# Side-chain changes in a minibinder against a Caulobacter PepSY protein

The target is a PepSY domain-containing protein from an unclassified Caulobacter.

Target sequence: MRPLPVRRQVASDDVPAALSQRARDLTERAAAPRRLLEGRTIYITTEKLRVKADNGEEGRPLYQVTHYRYVDDTAIVSVVDLERGAVLNQREVPHLPVMLTAEELAQARELALAQPPVREALARYPNVTVEPLLVRVGNDRDPWFGHRVVRLLFRVDRDYLTRPIVYVDLTTRRVQIGEEAHQHD

Starting binder, a helical design of 64 residues: GKLSDKNYEELVQEFILFIIENGLKPHTKKSQKKAVRKFAKKNGYSYKETLRELTPFLEEMFSR

Predicted starting complex, target first:
């Protein structure tokens, strides 16, 4: 499955898996005294930070580890110095857009396909590609504000299907099947 | 919304939703230009700038 519109432009595979796991382990251990990762929390990614020294040369490599906490729609952003085995800081960033994980996409797909109207609408197509689109809600009066909501787009070859219109609220694990999501002014 | 306020991913997302909502299938260069013109008009964007910014997506997705 290829989520074209939401595919991240930053190369997330630059960090070898062993280094990512070390950075993640350090981060999760450091988070425990502050209970930063309690409850339903997921690991998002580890990225290499390019830090320049004062003389313009590339400085010591640092890594940014991102987790997401569902209860309050908060990213936990940690900076790790792997050479020293130290977590330099961890900060809570409410409502920071973070990418969807493969596990979350699989969960959204399963929730959507459990709905009979979705299965019935898709049944006549032989190979449907499911593409996610993270929904950004800026209005704090919207019932989805602070929720991690994914619109699922359905594509056959190069044709996007007009229906079904499917949103999956991963925060509540509820599926909304709509008539037309963009008709409102 | 001004076009200059949007990064590439945001613009592409808006365009995809637009073609879905309007049932457009921009498989040819002519239909792509028509779809972009309608999209730009709806949002108050310059057609030429919008087409330029969306061309990589259109070539990747529809014009192979």
């Amino acid at each position: 499955m290829r989520p074209l519109p939401v595919r991240r432009q930053v190369a997330s595979d630059d960090v070898p898996a062993a280094l990512s796991q070390r950075a993640r382990d350090l981060t999760e251990r450091a988070a425990a005294p502050r209970r930063l990762l309690e409850g339903r929390t997921i690991y998002i990614t580890t990225e290499k930070l390019r830090v320049k020294a004062d003389n313009g040369e590339e400085g010591r490599p640092l890594y940014q580890v991102t987790h997401y906490r569902y209860v309050d729609d908060t990213a936990i952003v940690s900076v790790v110095d792997l050479e020293r085995g130290a977590v330099l800081n961890q900060r809570e960033v409410p409502h920071l857009p973070v990418m969807l994980t493969a596990e979350e996409l699989a969960q959204a797909r399963e929730l959507a396909l459990a709905q009979p109207p979705v299965r019935e609408a898709l049944a006549r197509y032989p190979n449907v590609t499911v593409e996610p689109l993270l929904v950004r809600v800026g209005n704090d009066r919207d019932p989805w504000f602070g929720h991690r909501v994914v619109r699922l787009l359905f594509r056959v070859d190069r044709d996007y299907l007009t229906r079904p219109i499917v949103y999956v609220d991963l925060t509540t694990r509820r599926v909304q099947i709509g008539e037309e999501a963009h008709q409102h002014d | 919304g001004k076009l200059s306020d949007k990064n590439y991913e945001e613009l592409v997302q808006e365009f995809i939703l637009f073609i879905i909502e309007n049932g457009l299938k921009p498989h040819t260069k002519k239909s792509q230009k028509k779809a972009v013109r309608k999209f730009a008009k709806k949002n108050g964007y310059s057609y030429k700038e919008t087409l330029r910014e969306l061309t990589p997506f259109l070539e990747e997705m529809f014009s192979r």

The target site combines strand residues, including P5, E131, L133, R151, L153 and R155, with loop residues such as R8 and the stretch from R158 to T162.

All structures here are computed, and each outcome is a prediction of how binding changes rather than a measurement. Each variant alters the binder and is compared with the reference, the best design so far.

## 1. L17->H

L17->H is predicted to destabilize the complex severely. In helix 1 of the starting design, leucine rests against target L133 and R151. With histidine the binder cannot be placed reliably, so its contacts are unknown. A polar ring probably suits this hydrophobic contact poorly. L17 stays.

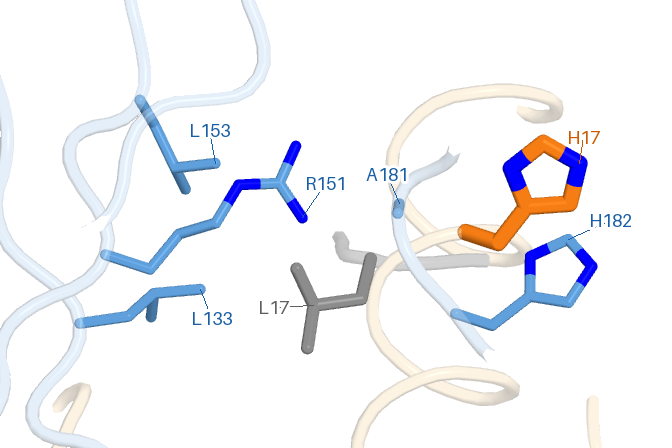
L17->H, with the old side chain in gray, the new one in orange, and target residues including L133, R151 and L153 in blue. In every panel, a dashed line is a polar contact in that particular model; a bond that most other predictions lack is treated as absent in the text.

## 2. K25->D

Computed binding goes down sharply with K25->D. The loop lysine lies against target D159, whereas the variant has no dependable bound arrangement. Repulsion between the two aspartates is a plausible cause, and K25 is kept.

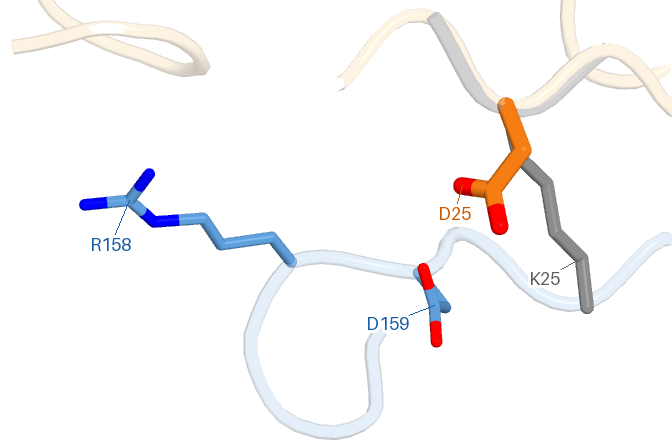
K25->D beside target R158 and D159.

## 3. E10->M

E10->M is predicted to be tolerated, without benefit. The helix 1 glutamate has no consistent target partner, and methionine only grazes target R136 as the binder shifts. The change is dropped.

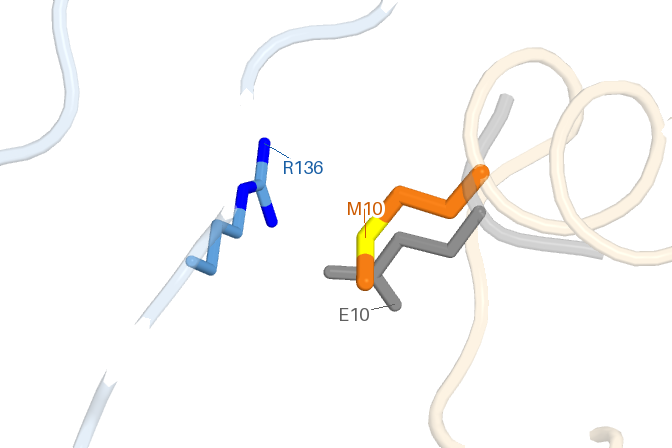
E10->M with target R136.

## 4. E9->D

E9->D leaves computed binding about level. This helix 1 glutamate brushes target R8 and Q9, and the shorter aspartate brushes only R8. The charge is preserved and little contact is at stake. The starting design remains the reference.

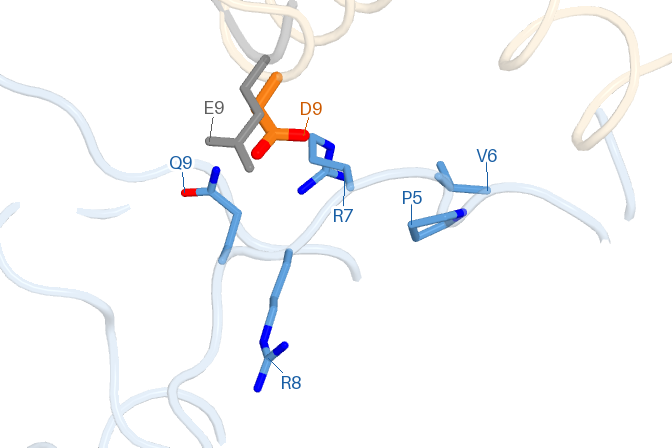
E9->D near target residues P5 through Q9.

## 5. M61->R

M61->R is predicted to improve binding. Methionine in helix 3 sits against target R155 and Y160. Arginine still lies along R155, but also forms a salt bridge with target E131 and a hydrogen bond to Y160. The binder shifts, and its H27 gains contact with target R158. These gains appear to outweigh the cost of a positive charge close to R155. This variant becomes the reference.

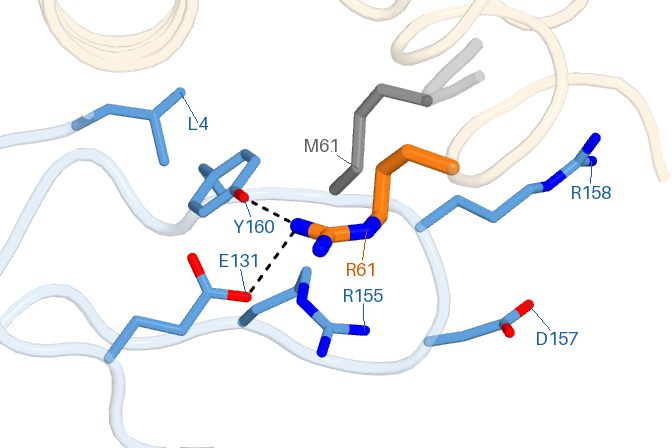
M61->R among target residues including E131, R155 and Y160.

## 6. E9->K

The calculation is indifferent to E9->K. In the current reference, binder E9 touches target L4. Lysine holds no lasting contact, and the binder moves. Neither that contact nor the sign of the charge seems important here, so E9 stays.

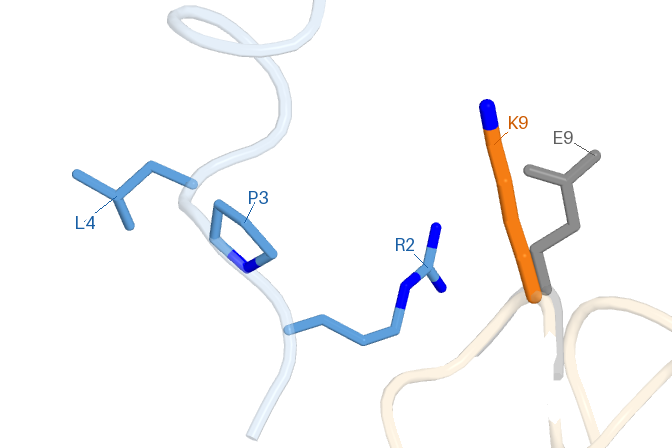
E9->K with target R2, P3 and L4.

## 7. H27->F

H27->F is predicted to stabilize the complex. The loop histidine leans on target R158 and hydrogen-bonds to target D159. Phenylalanine lies against both, with a backbone hydrogen bond to R158. As the binder resettles, its I19 loses contact with target Y160.

The phenyl ring cannot replace histidine's hydrogen bond to D159, but it may seat the two loops in a way that allows the backbone bond. F27 joins R61 in the reference.

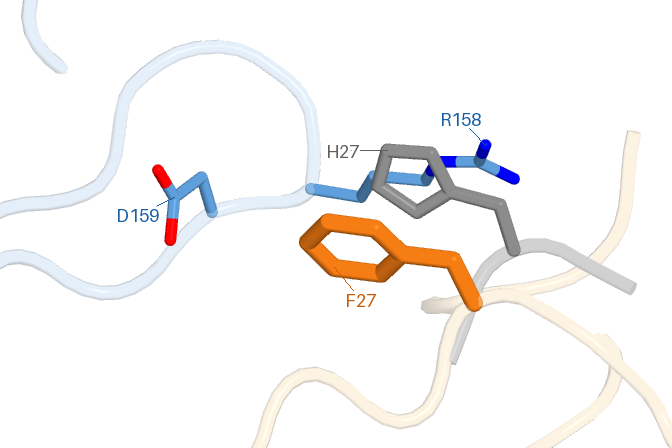
H27->F next to target R158 and D159.

## 8. E9->D

On the updated reference, E9->D is again predicted to be neutral. Glancing contacts with target R7 and Q9 give way to an equally faint one with target R8, and the binder shifts. The position looks peripheral, and E9 is retained.

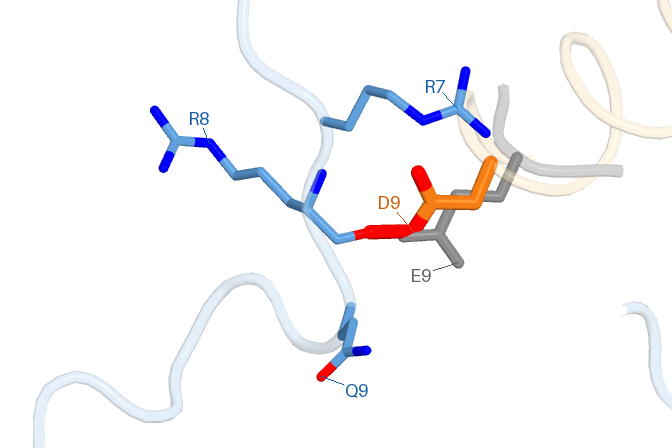
E9->D alongside target R7, R8 and Q9.

## 9. F27->Y

F27->Y is disfavored by the calculation. Tyrosine keeps contact with target R158 and hydrogen-bonds to target D159, but the backbone bond to R158 disappears. In the shifted complex, binder K25 no longer rests on D159, while binder E53 gains a salt bridge with target R8.

Tyrosine thus repeats the contact pattern of histidine. Both results suggest that a ring able to hydrogen-bond to D159 draws the loop into a less favorable arrangement. F27 stays.

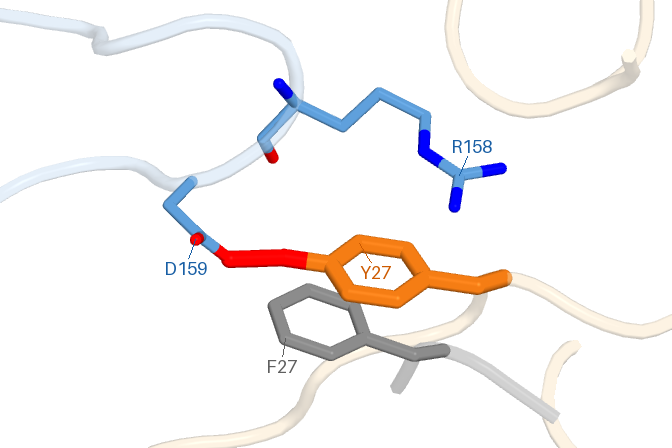
F27->Y with target R158 and D159.

## 10. Q13->A

Computed binding goes up with Q13->A. Glutamine in helix 1 contacts target L133. Alanine keeps that contact and, as the binder repositions, also meets target P5. A methyl group may fit these nonpolar neighbors better than a longer side chain whose amide prefers water. The reference now carries A13, F27 and R61.

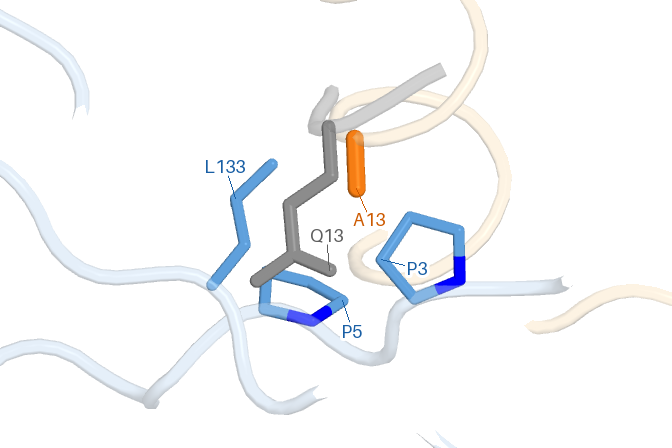
Q13->A near target P3, P5 and L133.

## 11. I16->L

I16->L is predicted to be tolerated but no better. Isoleucine in helix 1 sits against target Y160, and leucine reaches target L153 as well. The two isomers seem to supply equivalent hydrophobic bulk despite the added contact. I16 is kept.

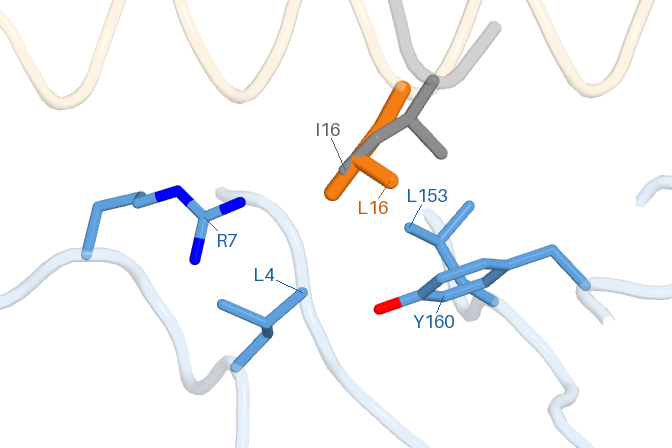
I16->L with target residues including L153 and Y160.

## 12. R52->K

With R52->K, computed binding is essentially unchanged. Neither basic side chain engages the target consistently from this part of helix 3, and the reference keeps R52.

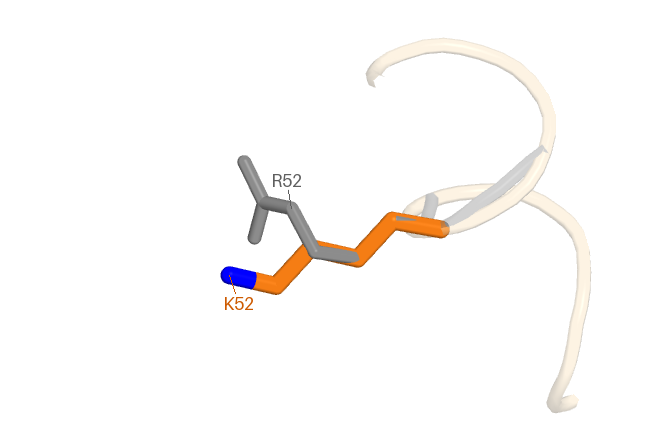
R52->K, with the old binder overlaid on the new pose and no target residue near enough to draw.

## 13. R61->H

R61->H is predicted to impair binding. Histidine still rests on target R155 and Y160, but loses the salt bridge to target E131 and the hydrogen bond to Y160. Removing a positive charge near target R8 and R155 apparently does not compensate. R61 stays.

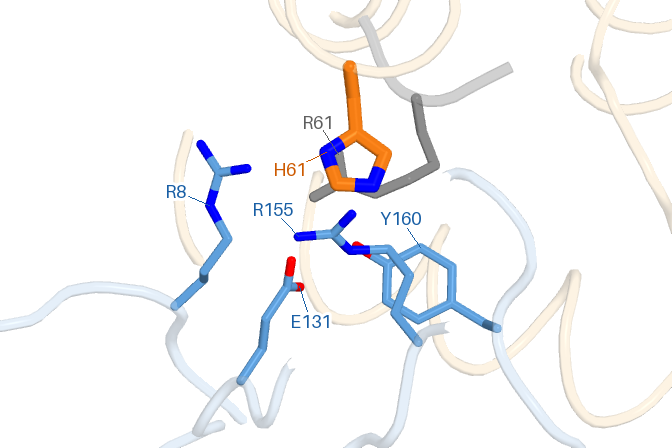
R61->H among target R8, E131, R155 and Y160.

## 14. D5->E

D5->E has no appreciable predicted effect. Lengthening this acidic loop residue by one carbon leaves it, as before, without a regular partner on the target. The change is not carried forward.

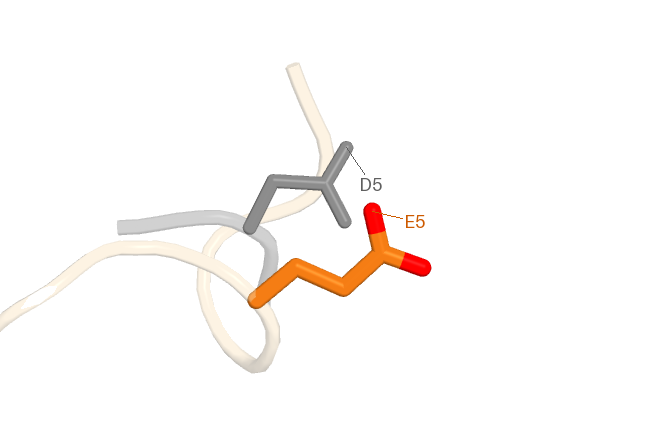
D5->E, with the old binder superimposed on the new pose and no target residue within drawing range.

## 15. K42->D

The calculation neither favors nor disfavors K42->D. The helix 2 lysine only skims target H184, and aspartate makes no persistent contact. Charge reversal seems to cost little at the fringe of the interface. K42 remains.

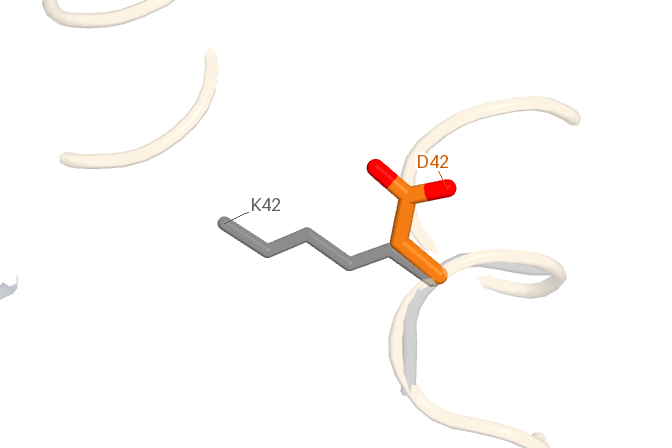
K42->D, with the old binder laid over the new pose and no target residue close enough to show.

## 16. R61->D

R61->D is predicted to be damaging. Aspartate forms a salt bridge and a backbone hydrogen bond with target R155, and binder L17 gains contact with target P5. However, the contacts from position 61 to target Y160 are lost, and target E131 now faces a like charge. Pairing with R155 appears to be a poor trade for engaging E131 and Y160, so R61 is retained.

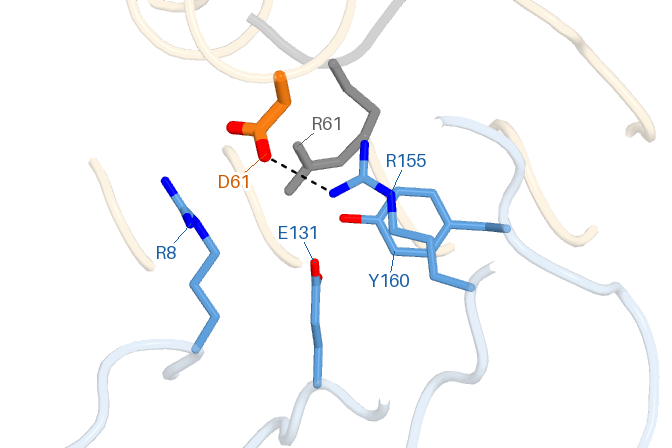
R61->D with target R8, E131, R155 and Y160.

## 17. S63->G

Computed binding holds steady with S63->G. Serine in the binder's terminal loop has a marginal contact with target R158, which glycine gives up at no evident cost. The reference is unchanged.

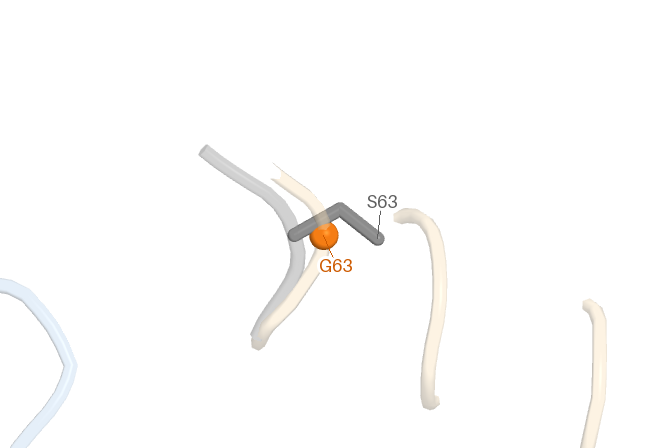
S63->G, with the old binder aligned to the new pose and no target residue near enough to include.

## 18. R61->Q

R61->Q is predicted to destabilize the complex. Glutamine lies against target R155 but loses arginine's links to target E131 and Y160. The neutral amide probably lacks both the charge and the reach needed to engage them. R61 stays.

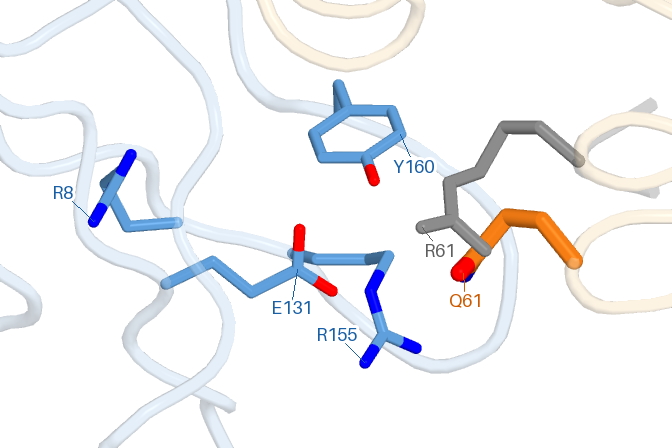
R61->Q beside target R8, E131, R155 and Y160.

## The resulting design

The best design overall is Q13->A + H27->F + M61->R. It is predicted to bind far better than the starting design, and its interface is modelled with confidence.

Final sequence: GKLSDKNYEELVAEFILFIIENGLKPFTKKSQKKAVRKFAKKNGYSYKETLRELTPFLEERFSR

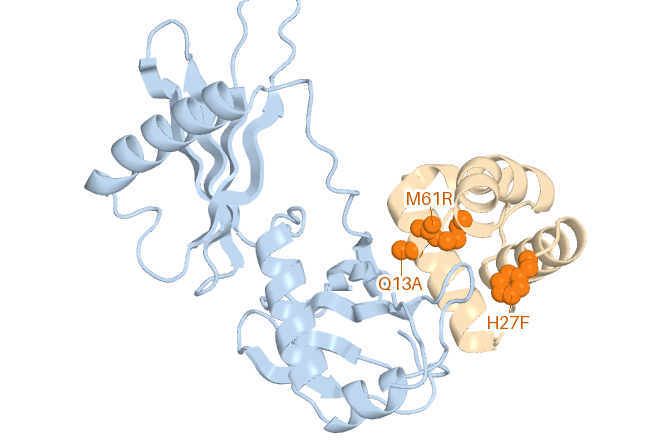
The whole final complex, with the target pale blue, the binder pale orange, and the side chains from Q13->A + H27->F + M61->R as orange spheres.

## What this target wants from a binder

The predictions favor a nonpolar face on helix 1. Binder A13 meets target P5 and L133, binder L17 also covers L133, and binder I16 and I20 rest on target Y160. Small alanine is preferred to glutamine at 13, either isoleucine or leucine serves at 16, and histidine at 17 is strongly disfavored.

Against target R158 and D159, the predictions favor lysine at binder position 25, which pairs with D159, and phenylalanine at 27. Aspartate at 25 and the polar rings of histidine or tyrosine at 27 are best avoided. Binder F62 also contacts target R158 and Y160, although, like I20, it is untested.

At binder position 61, arginine is favored over methionine, histidine, aspartate and glutamine, probably because it alone combines a salt bridge to target E131 with a hydrogen bond to target Y160. The changes tried at peripheral binder positions 5, 9, 10, 42, 52 and 63 make little difference to computed binding.